# Nanobody designs against a bacterial DUF1841 family protein

The target, a DUF1841 family protein: MKKYDPHTAPVPEDWNLLDEAERIELIKRYHKKARVKLPNATLHAGIHTGVENQIAMGDETPVARTIERLLDEGLDRHDALHAVGAALAHHIHAIMANPETAPGEDAYYQELEALTARKWRES

The starting nanobody (both chains are numbered sequentially): QVQLVESGGGLVQAGGSLRLSCAASGFKSPLDVLYWYRQAPGKEREWVAAINLLVGIKEYADSVKGRFTISRDNAKNTVYLQMNSLKPEDTAVYYCYVNRNGRYWGQGTQVTVSA

All structures and outcomes here are computed, so experiments might show something different.

## Design 1: L53V/R103K

The starting nanobody is the first template, meaning the best design so far. Its L53 (CDR2) has no lasting target contact, and R103 (CDR3) grazes target loop residue E100. Would L53V/R103K be a stronger or weaker predicted binder?

Result: Stronger, it seems, and this becomes the template. V53 stays uninvolved, while K103 forms a salt bridge with E100. Binder Y97 gains packing and a backbone hydrogen bond at target P99, and binder I57 reaches target A89, though binder L54 loosens from target E20. The charge pairing plausibly helps, but neither replacement is tested alone.

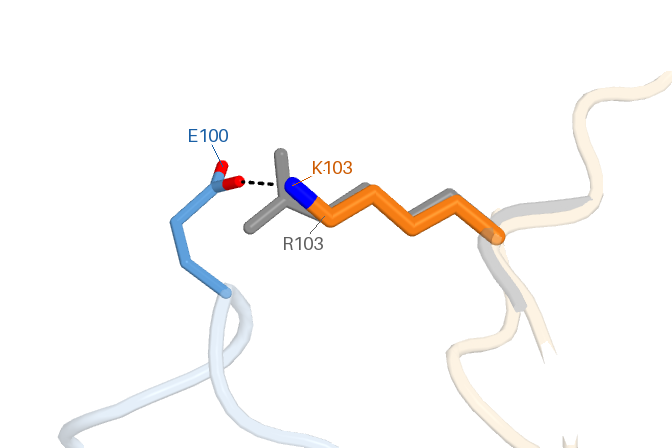
R103K beside target E100, with the old binder laid onto the new pose (old side chain gray, new orange, target residues blue). Each close-up shows one of several predicted models, with close polar atoms joined by dashes; the text counts only contacts that most of the models share.

## Design 2: N52G/Y97F

Binder N52 (CDR2) rests against target I92, and Y97 (CDR3) holds target P99. Is N52G/Y97F favourable or unfavourable for modelled binding?

Result: Neither; it looks neutral, and the template stays. G52 only brushes target I92 and M96. F97, lacking a hydroxyl, loses the hydrogen bond and just skims P99. Those interactions appear dispensable.

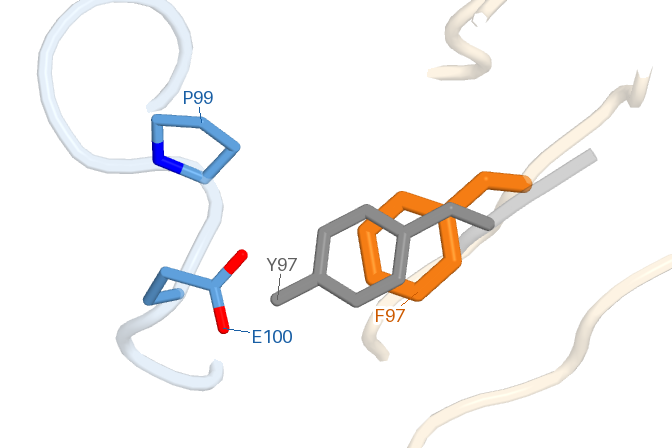
Y97F with target P99 and E100.

## Design 3: P30V/N52S

Binder P30 (CDR1) contacts target Q54, and N52 contacts target I92. True or false: P30V/N52S strengthens predicted binding.

Result: True, and this becomes the template. S52 keeps the I92 contact, while V30 meets the target's helical residues G50, Q54 and L88. A branched hydrophobic side chain may fill this patch better, although serine could share the credit.

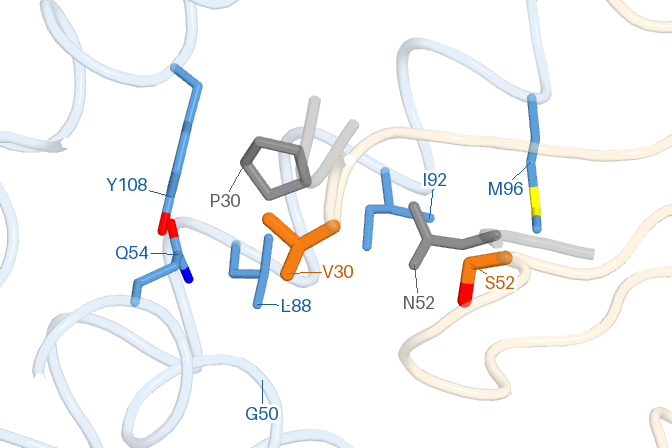
P30V/N52S with target G50, Q54, L88, I92, M96 and Y108.

## Design 4: Y35A/I51Y

Binder Y35 (CDR1) hydrogen-bonds to the backbone of target I95 and lies against M96 and P99. Binder I51 (CDR2) grazes M96. Could Y35A/I51Y weaken the modelled interaction?

Result: Yes, severely, and the template stays. No reliable pose emerges. Removing a contacting ring or crowding position 51 could each be responsible.

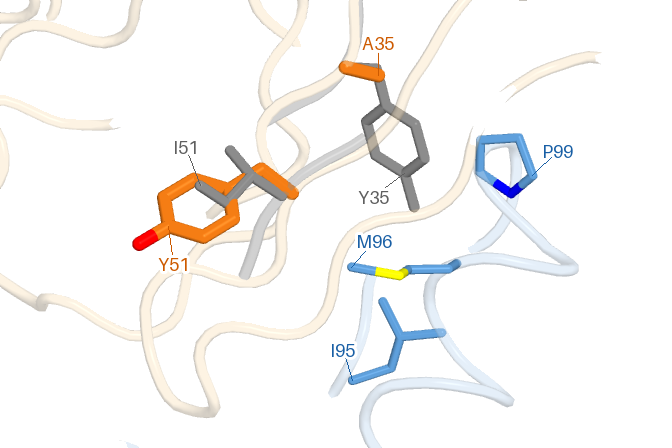
Y35A/I51Y laid onto the earlier pose, with target I95, M96 and P99.

## Design 5: S29T/G56L

Binder S29 (CDR1) lightly touches target E105, and G56 (CDR2) lightly touches target L43. Does S29T/G56L raise, lower or preserve predicted binding?

Result: It lowers it sharply, so the template is unchanged. The binder cannot be placed with confidence. The faint original contacts do not explain this; added bulk or lost glycine flexibility may disturb the loops.

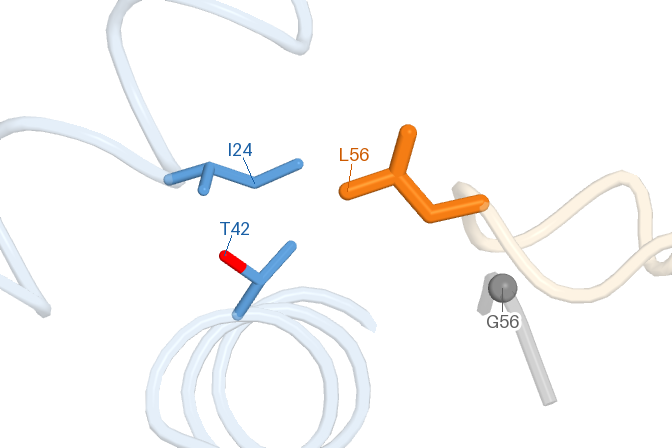
G56L with target I24 and T42.

## Design 6: Y97G

Binder Y97 rests against target P99 and hydrogen-bonds to its backbone. What is the computed binding outcome of Y97G?

Result: A reduction, and the template stays. G97 loses touch with the target, and binder N99 leaves target A102. Since phenylalanine is tolerated in design 2, the ring probably matters more than the hydroxyl.

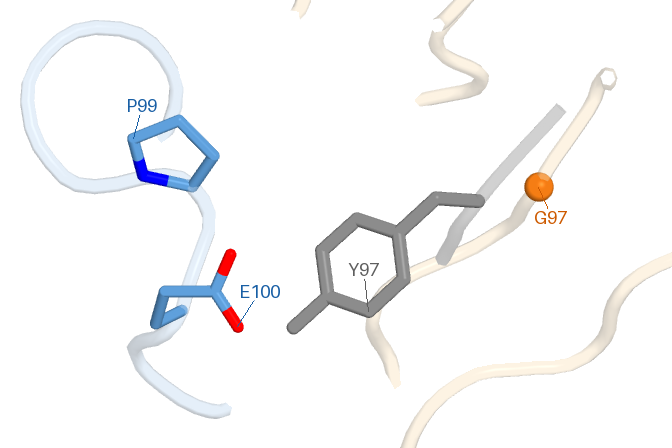
Y97G with target P99 and E100.

## Design 7: Y35H/L54Q

Binder Y35 contacts target I95, M96 and P99, while L54 (CDR2) skims target E20. Would Y35H/L54Q be a stronger or weaker predicted binder?

Result: Neither; it seems equivalent and is not carried forward. H35 loses the I95 hydrogen bond but still meets M96 and P99, suggesting that a smaller ring suffices. Binder Q54 only brushes target E20, G46 and N53.

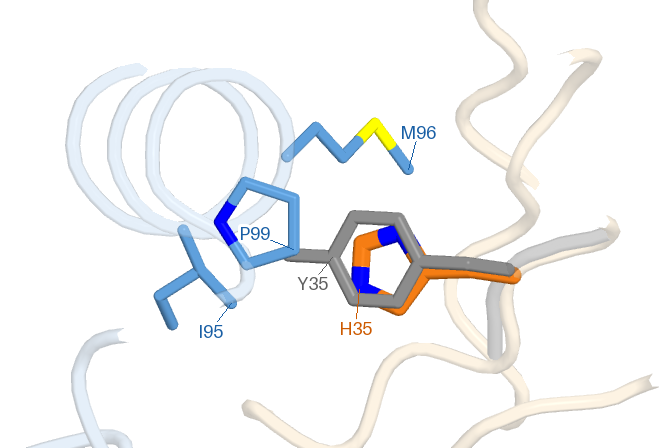
Y35H with target I95, M96 and P99.

## Design 8: L54K

Binder L54 has only a glancing contact with target E20, in a helix. Is L54K favourable or unfavourable for modelled binding?

Result: Favourable, and this becomes the template. K54 itself still only grazes E20, but the binder's framework residue R72 gains a salt bridge with it. The benefit may be indirect, with lysine favouring a pose that pairs those charges.

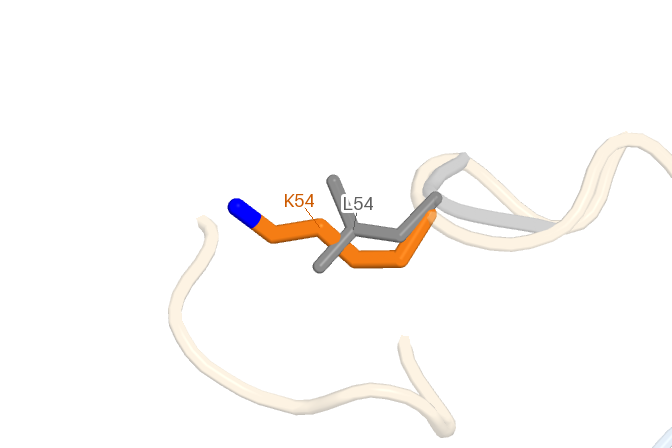
L54K, with no target residue close enough to be drawn.

## Design 9: V33I/N99V

Binder V33 (CDR1) sits against target I95 and M96. Binder N99 (CDR3) hydrogen-bonds to the backbone of target P99 and E100 and contacts A102. True or false: V33I/N99V strengthens predicted binding.

Result: False; it weakens, and the template stays. I33 adds target I92, but V99 only rests against P99. Binder Y97 shifts its hydrogen bond from P99 to E100, and framework residues R72 and N74 lose their bonds to target E20. The lost polar interactions probably outweigh the added packing.

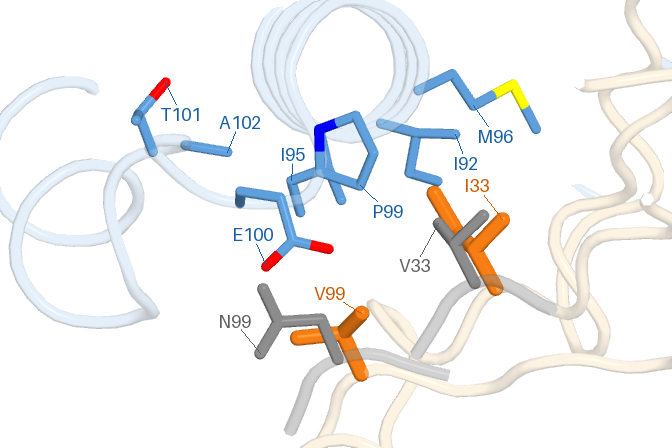
V33I/N99V with target I92, I95, M96 and P99 through A102.

## Design 10: Y97F

In the current template, Y97 still packs against target P99 and bonds to its backbone. Could Y97F alone weaken the modelled interaction?

Result: Unlikely; it should stay similar, and the template is kept. F97 just brushes P99, supporting the inference that the hydroxyl is optional.

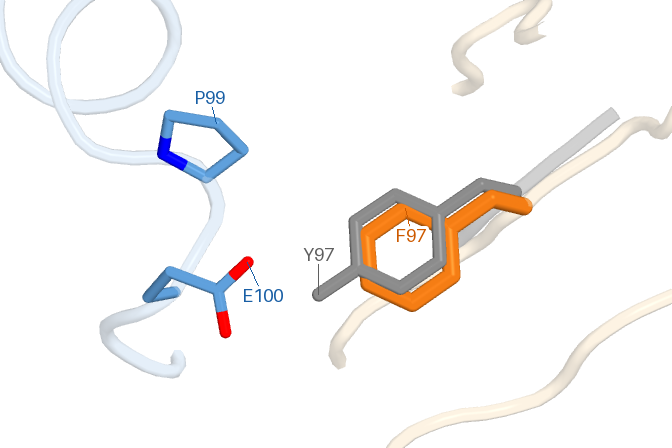
Y97F with target P99 and E100.

## Design 11: Y97I

Isoleucine puts a branched aliphatic side chain in place of the binder ring that meets target P99. Does Y97I raise, lower or preserve predicted binding?

Result: It lowers it, and Y97 stays. I97 makes no lasting contact. Binder N99 moves to target I95, losing its backbone hydrogen bonds and its A102 contact. Hydrophobicity alone seems insufficient; the ring may help position N99.

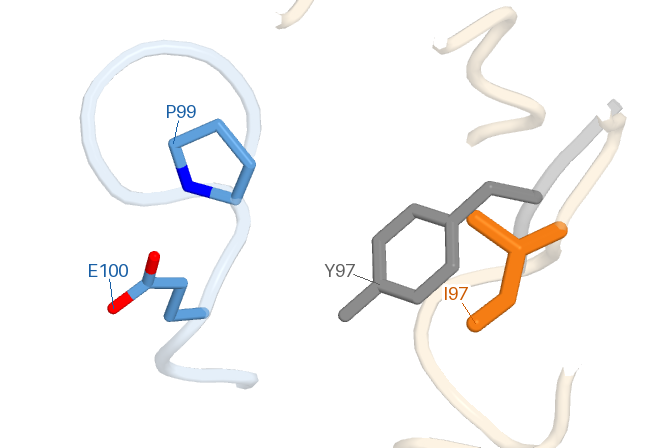
Y97I with target P99 and E100.

## Design 12: K54R/K103H

Binder K54 skims target E20, and K103 forms a salt bridge with target E100. What is the computed binding outcome of K54R/K103H?

Result: A reduction, so both lysines stay. R54 only brushes target E20, G46 and N53. H103, shorter and usually uncharged, loses the salt bridge and merely grazes E100. That is a likely cause, though R54 may contribute.

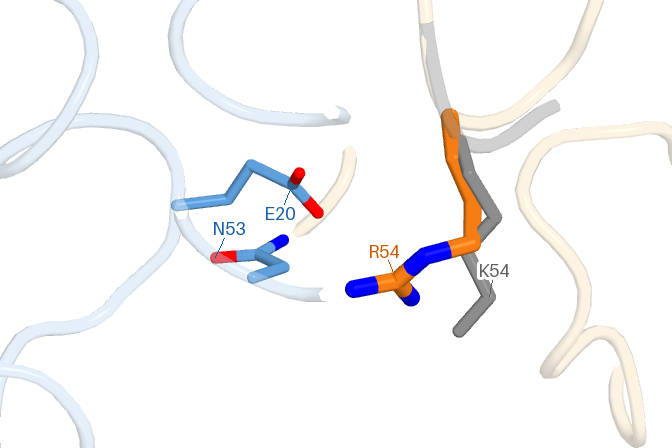
K54R with target E20 and N53.

## Design 13: I51M/Y97N

Binder I51 grazes target M96, and Y97 holds target P99. Would I51M/Y97N be a stronger or weaker predicted binder?

Result: Weaker, it seems, and the template stays. M51 still only grazes M96. N97 loses contact, and binder N99 again trades its hold on the target loop for I95. The resemblance to Y97I points toward the missing ring, without clearing M51.

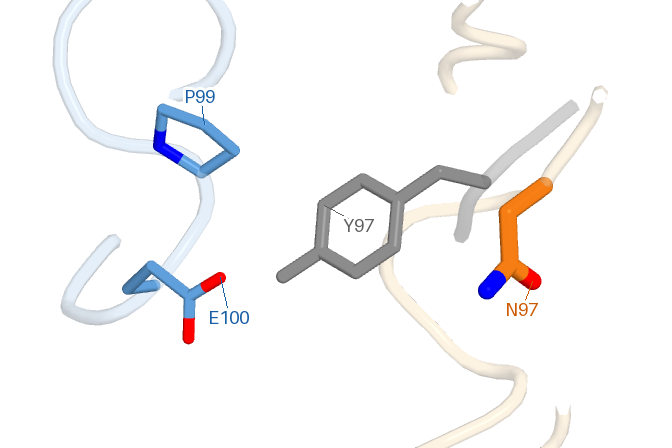
Y97N with target P99 and E100.

## Design 14: S29F/N99Q

Binder S29 now hydrogen-bonds to target E105, and N99 bonds to the backbone of target P99 and E100. Is S29F/N99Q favourable or unfavourable for modelled binding?

Result: Strongly unfavourable, and the template stays. No dependable pose is found. Phenylalanine cannot make serine's hydrogen bond, and glutamine's longer reach may misplace its amide; either could be responsible.

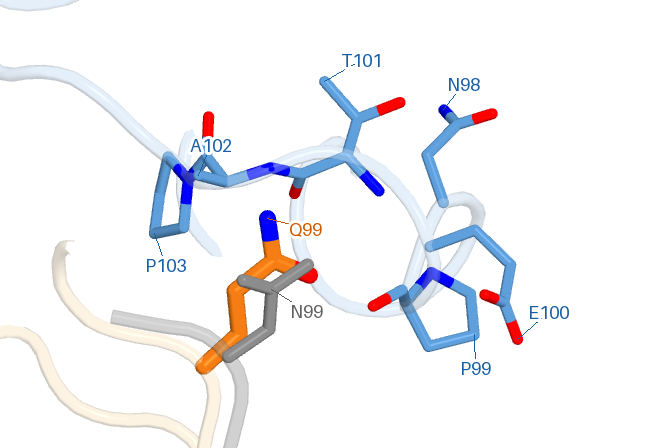
N99Q laid onto the earlier pose, with target N98 through P103.

## Design 15: L31M/N99D

Binder L31 (CDR1) nestles against target I95, E105 and Y108, while N99 holds the target loop at P99, E100 and A102. True or false: L31M/N99D strengthens predicted binding.

Result: False; it becomes much weaker, and the template stays. M31 adds target L88 and H91, but D99 disengages. The binder's Y35, N74 and Y97 also lose interactions with target M96, E20 and P99, respectively. Aspartate cannot donate asparagine's hydrogen bonds and may be repelled by E100, although its effect is not isolated.

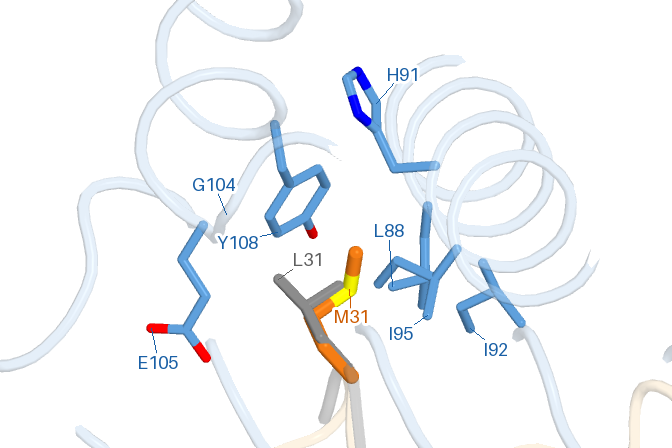
L31M with target L88, H91, I92, I95, G104, E105 and Y108.

## Design 16: Y35W/N99I

Binder Y35 bonds to the backbone of target I95, and N99 to that of target P99 and E100. Could Y35W/N99I weaken the modelled interaction?

Result: Unlikely; it should stay similar, and the template is kept. W35 covers I95, M96 and P99 and bonds to the M96 backbone instead. I99 lies along target P99 through A102. Broader packing by either residue may offset the lost hydrogen bonds.

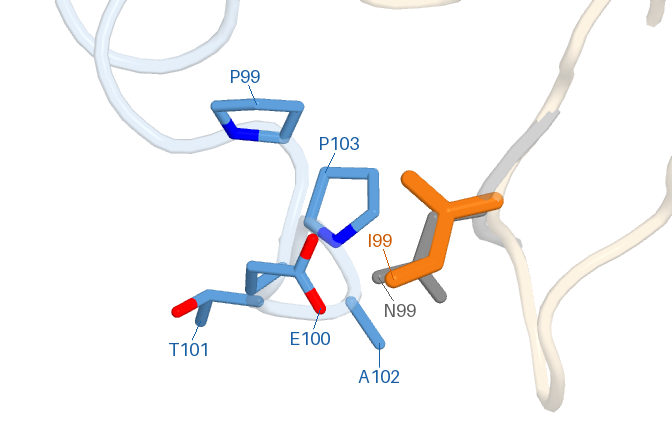
N99I with target P99 through P103.

## The best design and what the target favours

Design 8 is the best overall, carrying P30V/N52S/L53V/L54K/R103K. It is predicted to bind far better than the starting nanobody, with a confidently modelled interface.

Its sequence: QVQLVESGGGLVQAGGSLRLSCAASGFKSVLDVLYWYRQAPGKEREWVAAISVKVGIKEYADSVKGRFTISRDNAKNTVYLQMNSLKPEDTAVYYCYVNRNGKYWGQGTQVTVSA

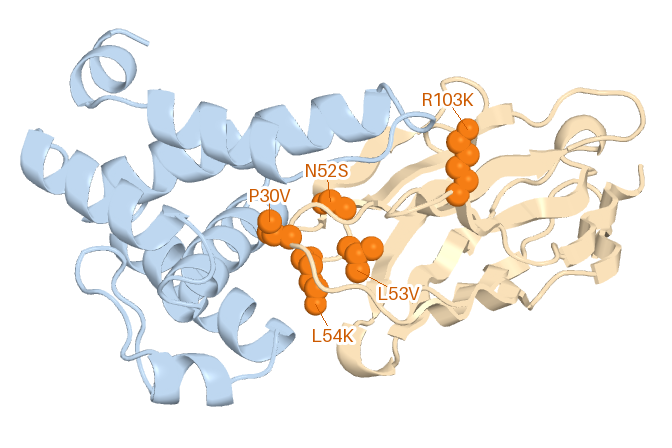
The whole final complex, with the target pale blue, the binder pale orange and side chains that differ from the start as orange spheres.

The predictions favour hydrophobic binder residues against the target's helices: V30 at G50, Q54 and L88; L31 and V33 around I95; and V55 and I57 around I92. Binder position 35 accepts tyrosine and, in paired replacements, histidine or tryptophan.

At the target's P99 to A102 loop, they favour tyrosine or phenylalanine at binder position 97 and asparagine at 99, with isoleucine tolerated there alongside W35. Polar partners suit the target's glutamates: binder K103 for E100, S29 for E105, and R72 and N74 for E20, apparently helped by lysine at 54.

The clearest thing to avoid is losing the aromatic ring at binder position 97. On evidence from pairs only, the predictions also discourage Y35A/I51Y, enlarging S29 or G56, histidine at 103, and valine, glutamine or aspartate at 99.